Mutating a nanobody against Nautiliaceae thioredoxin

The target is thioredoxin from Nautiliaceae: MKYILTFILIIFIAGCSKNTKPAENHQNIETNQSQQKKPQKENDIIKITFDNFTLKFKENKLIYPKTKTVILFDNNSSYSKAQELVLKKLNVKYYKTDSAYLEKYFNIQYYPTIIVLDKNKTVKYENFTPYEILKAEGF

The starting nanobody, numbered sequentially along its chain: QVQLVESGGGLVQAGGSLRLSCAASGITVSSYSMAWYRQDPGKQRALVARIYTAGITFYDDSVKGRFTISRDNAKNTVHLQMNSLKPEDTAVYYCNAENHGELDRYWGQGTQVTVSS

All structures and binding changes here were predicted by a computational model, not measured.

The first variant was H100S/G101K, in the nanobody's CDR3. H100 hydrogen-bonded to the backbone of target K124 and lay against target Y125, while G101 had no steady contact. The modelled interaction got stronger, and this became the baseline. Serine kept the histidine's contacts, and K101 reached target V123 and formed a salt bridge with target E137. The added charge pair plausibly helped, though neither mutation was tried alone.

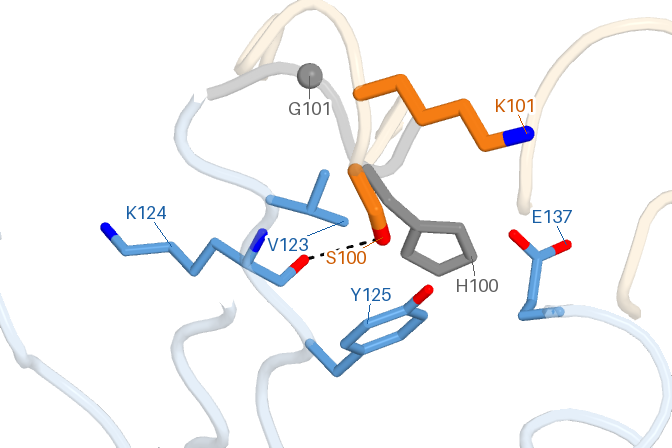
H100S/G101K beside target V123, K124, Y125 and E137, with old side chains gray, new ones orange and target residues blue. Only one of the repeated predictions is pictured each time, with dashes for its possible hydrogen bonds; the text counts only contacts that most of the models share.

R50K/Y52L changed CDR2, where R50 hydrogen-bonded to the backbone of target E126 and Y52 rested on target P130 and I133. The predicted loss was large, and the model could not place the nanobody reliably. Lysine may not reproduce arginine's bonding geometry, and leucine lacks a flat ring to cover that nonpolar patch.

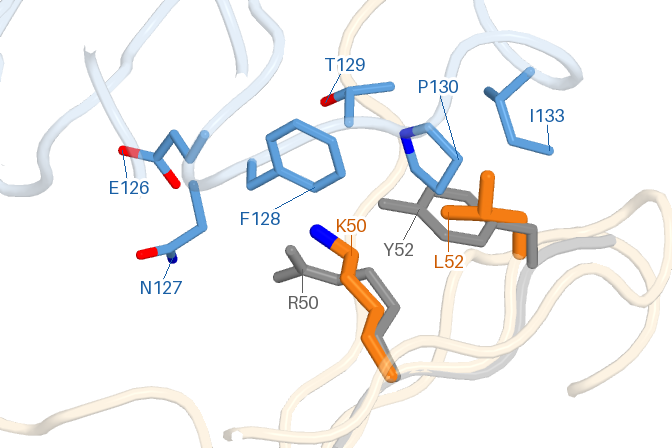
R50K/Y52L overlaid on the baseline pose, near target E126, P130 and I133.

Y59D/R105E introduced acids in CDR2 and CDR3. Y59 only grazed target Y79, while R105 formed a salt bridge with target E126, hydrogen-bonded to target Q109 and sat near the like-charged target K124. This variant was far inferior by the score, with no dependable pose. Repulsion from E126 was one possibility, but aspartate at 59 could also have unsettled the nanobody's own structure.

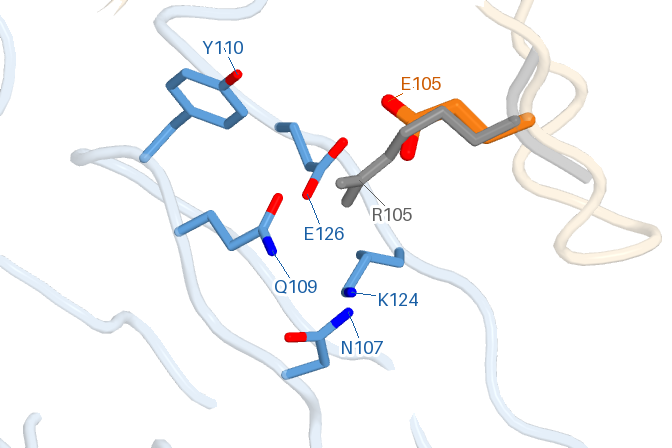
R105E overlaid on the baseline pose, near target Q109, K124 and E126.

S100R/K101R replaced the serine paired with target K124's backbone and the lysine bridging to target E137. The modelled interaction weakened. R100 took over the salt bridge and lay against target K124 and Y125, but the backbone pairing disappeared and R101 hardly reached the target. Extra bulk at 100 may have pushed the two backbones apart.

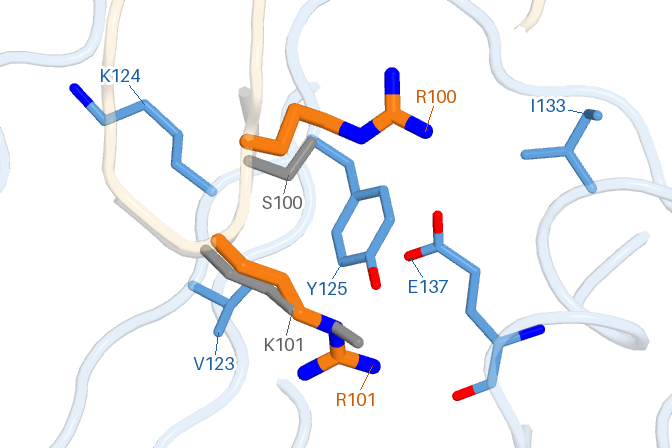
S100R/K101R with target V123, K124, Y125 and E137.

Next came R50E/S100N, at the nanobody residues that bonded to the backbones of target E126 and K124, respectively. A large predicted loss followed, and the binding position became uncertain. Glutamate cannot donate arginine's hydrogen bond and would bring negative charge near E126, so R50E was a plausible cause, though asparagine may have contributed.

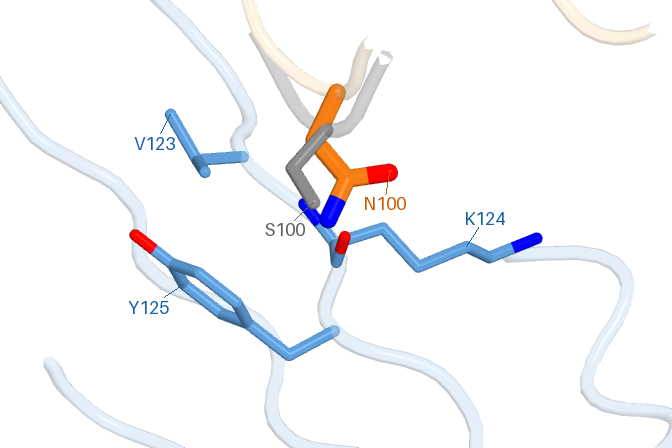
S100N overlaid on the baseline pose, near target V123, K124 and Y125.

In I56L/F58N, both mutations fell in CDR2. I56 had touched target I133, and F58 had packed against target Y79 and F128. The variant was much inferior by the score and had no convincing pose. Putting a small polar amide where a ring met aromatic partners probably cost more than exchanging similar aliphatic residues.

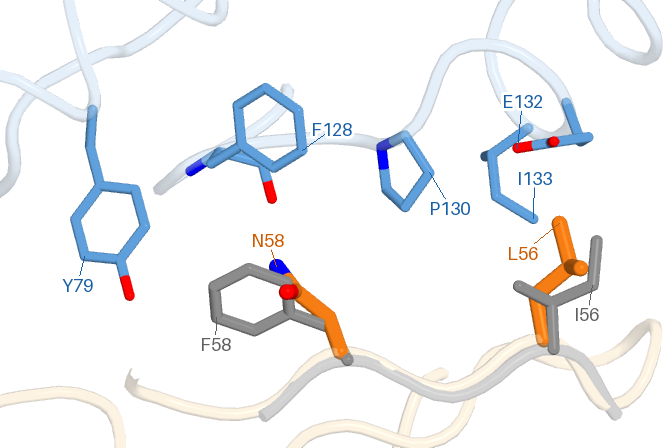
I56L/F58N overlaid on the baseline pose, near target Y79, F128 and I133.

S100W/K101Y put aromatics in place of the CDR3 residues that engaged target V123, K124, Y125 and E137. The result was a predicted loss. W100 spread over target K124, Y125, I133 and E137, while Y101 touched V123 and hydrogen-bonded to E137. Both the backbone pairing and the salt bridge were gone, suggesting that broader packing did not make up for them.

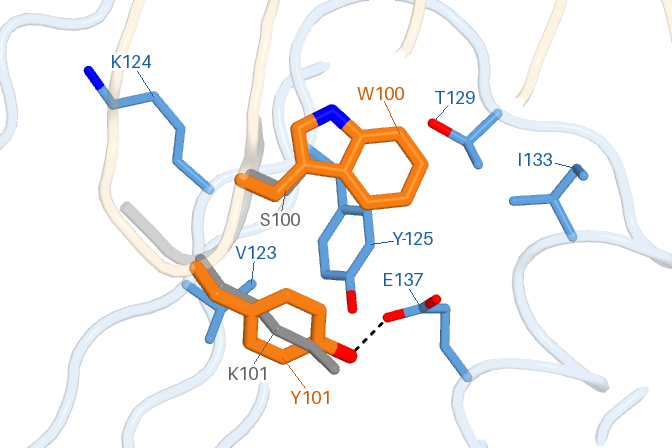
S100W/K101Y with target V123, K124, Y125, I133 and E137.

E98N/K101V removed charges from CDR3: E98 sat close to the like-charged target E126, and K101 paired with target E137. The modelled interaction was essentially unchanged, so the baseline stayed. N98 only brushed E126, and V101 made marginal contact with target T122 and V123. Relief of repulsion may have offset the lost salt bridge, or neither mattered much.

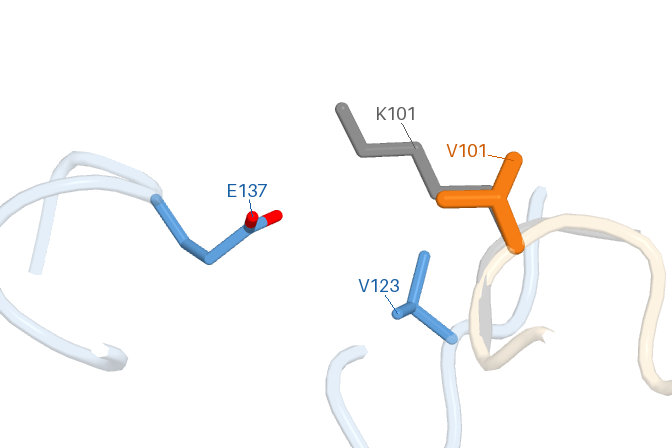
K101V with target V123 and E137.

Y52V/F58V shrank the CDR2 rings, which covered target P130 and I133 from position 52 and target Y79 and F128 from position 58. The modelled interaction got much weaker, and no trustworthy complex emerged. Valine is hydrophobic too, so the problem was probably reach and shape.

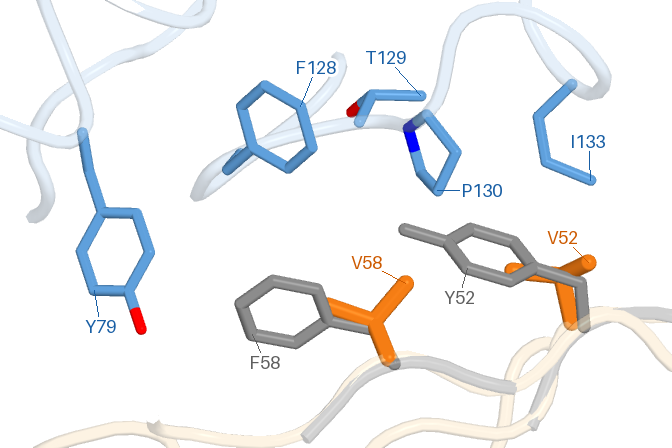
Y52V/F58V overlaid on the baseline pose, near target Y79, F128, P130 and I133.

Y52N/R105K altered the tyrosine lying on target P130 and I133 and the arginine engaging target Q109 and E126. This gave a large predicted loss without a settled pose. Because lysine preserved the positive charge, the missing ring at 52 seemed the likelier explanation.

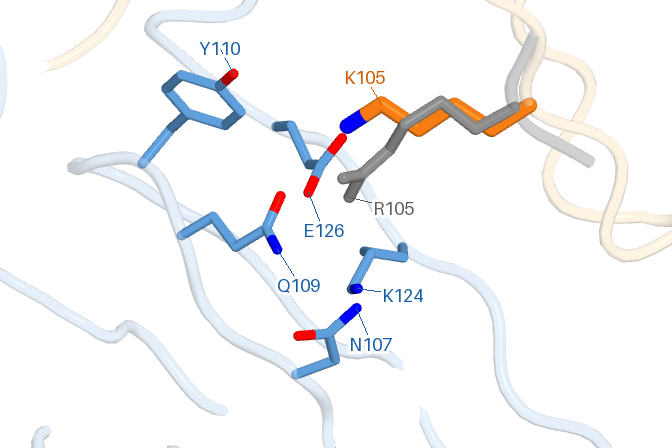
R105K overlaid on the baseline pose, near target Q109, K124 and E126.

L103F/R105E enlarged the CDR3 leucine that rested on target T122 and V123, and reversed the charge facing target E126. It was inferior by the score. F103 extended its packing to target K124, but E105 sat near the like-charged E126, and nanobody S100 lost its backbone pairing. Either defect could have outweighed the added packing. A pose survived here, which suggested that Y59D had contributed to the earlier, larger loss with R105E.

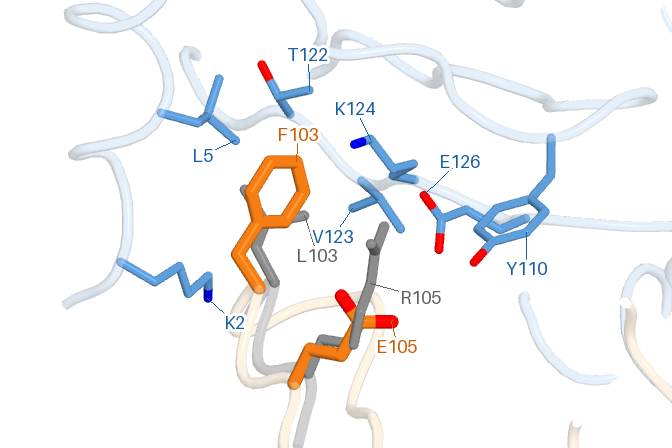
L103F/R105E with target T122, V123, K124 and E126.

R50H/L103H placed histidines where the nanobody bonded to target E126's backbone and packed on target T122 and V123. The modelled interaction weakened sharply, leaving the placement unresolved. Histidine was probably too short to make the hydrogen bond that R50 had made.

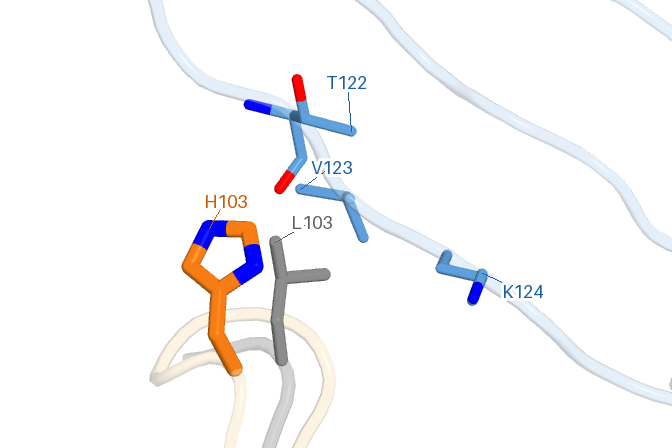
L103H overlaid on the baseline pose, near target T122, V123 and K124.

K101R/L103H changed the lysine paired with target E137 and the leucine against target T122 and V123. There was a predicted loss. H103 hydrogen-bonded to T122's backbone, but R101 scarcely reached E137. Nanobody S100 also lost its backbone pairing and R105 its bond to target Q109, so CDR3 may have shifted. Since L103H was compatible with a pose here, R50H looked more responsible for the preceding result.

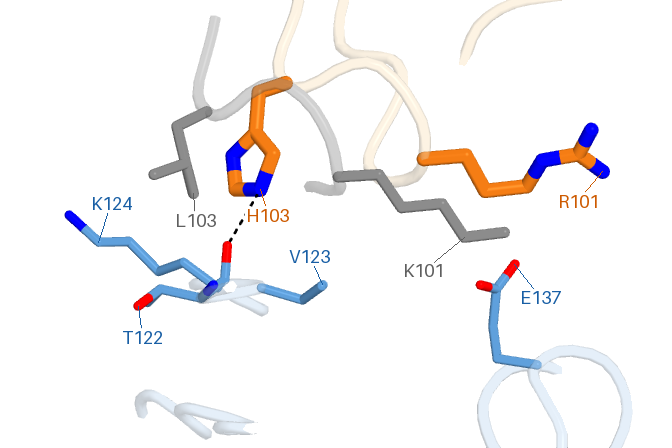
K101R/L103H with target T122, V123, K124 and E137.

I56V/R105S shortened the CDR2 residue touching target I133 and the CDR3 residue engaging target Q109 and E126. The variant was superior by the score and became the baseline. V56 still packed on I133, while S105 made no lasting contact, so the arginine's salt bridge was dispensable in the model. Removing a positive charge near target K124 may have helped, but the contacts did not clearly explain the gain.

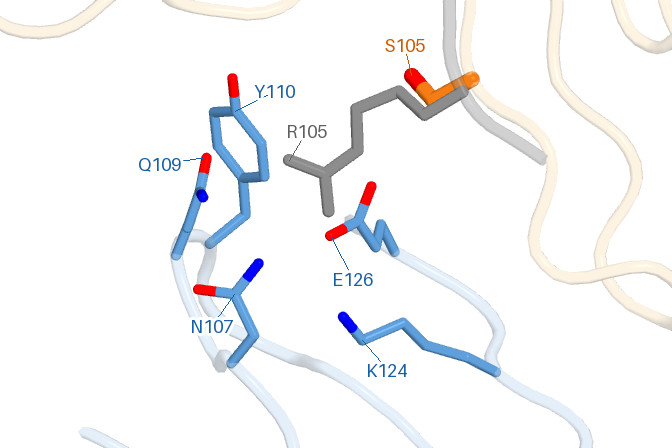
R105S with target Q109, K124 and E126.

E98N/N99H changed the CDR3 glutamate near target E126 and its neighbor, which had no steady contact. The modelled interaction strengthened, and both mutations were carried forward. N98 only skimmed E126, and H99 stayed clear of the target. Nanobody S100 lost a hydrogen bond to target K124 but kept the backbone-to-backbone pairing. Reduced repulsion was a reasonable explanation, consistent with the earlier E98N variant if K101V had cancelled the benefit.

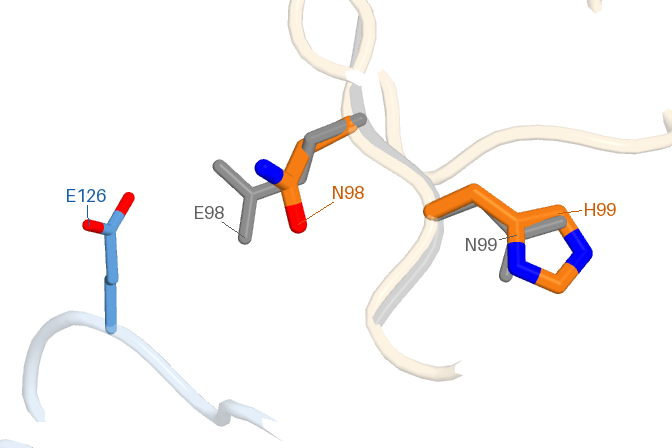
E98N/N99H with target E126.

V56M/S100Y enlarged the nanobody residues contacting target I133 and target K124 and Y125, respectively. The predicted loss was large, with no credible pose. Tyrosine may have crowded the backbone pairing, as arginine and tryptophan appeared to, although methionine's share was unknown.

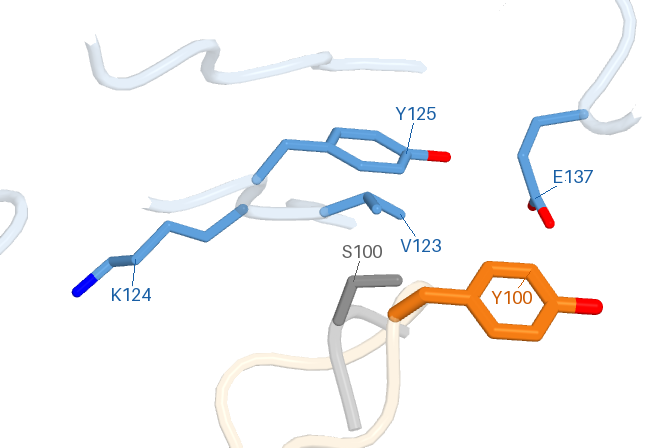
S100Y overlaid on the baseline pose, near target K124, Y125 and E137.

A54S/E102L changed a CDR2 and a CDR3 residue, neither of which steadily touched the target in the baseline. It produced a predicted gain and was kept. S54 made only glancing contact with target I133, and L102 had no steady partner. The contacts did not account for this result.

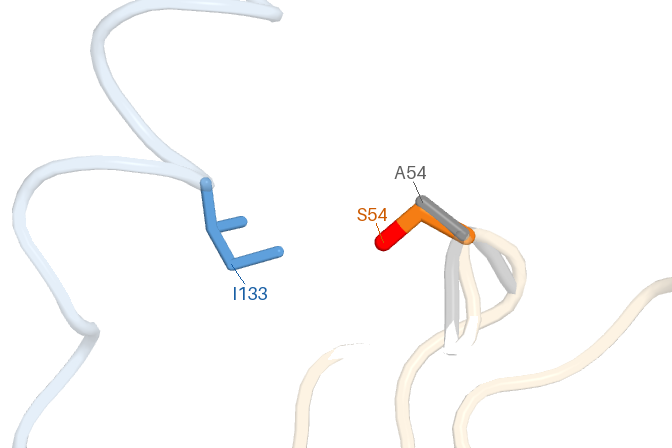
A54S with target I133.

That variant was the best overall, carrying A54S/I56V/E98N/N99H/H100S/G101K/E102L/R105S. It had a confidently predicted interface and was far superior to the start by the score.

Its sequence: QVQLVESGGGLVQAGGSLRLSCAASGITVSSYSMAWYRQDPGKQRALVARIYTSGVTFYDDSVKGRFTISRDNAKNTVHLQMNSLKPEDTAVYYCNANHSKLLDSYWGQGTQVTVSS

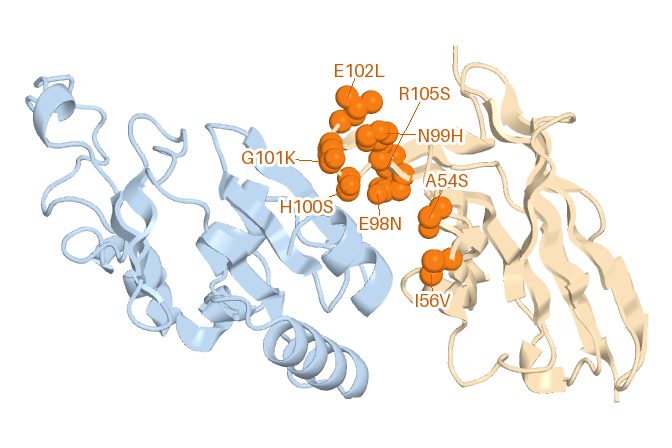
The whole final complex, with the target pale blue, the nanobody pale orange and the mutated side chains as orange spheres.

For this target, the predictions favored keeping the CDR2 core: R50 to bond with target E126's backbone, an aromatic at 52 over target P130 and I133, and another at 58 against target Y79 and F128. Every variant altering one of these lost heavily in the model, though always with a second mutation present. A compact hydrophobic residue at 56 suited target I133. The framework contacts were retained but never tested: nanobody Y37 with target Y110 and N127, Q44 with target Q109, L47 with target N127, and D60 and D61 with target Y79.

In CDR3, the predictions favored a small residue at 100 that left its backbone paired with target K124, lysine at 101 facing target V123 and E137, leucine at 103 against the same target strand, and neutral residues at 98 and 105. They argued against bulk at 100, acids near target E126, and trading the backbone pairing for extra side-chain packing.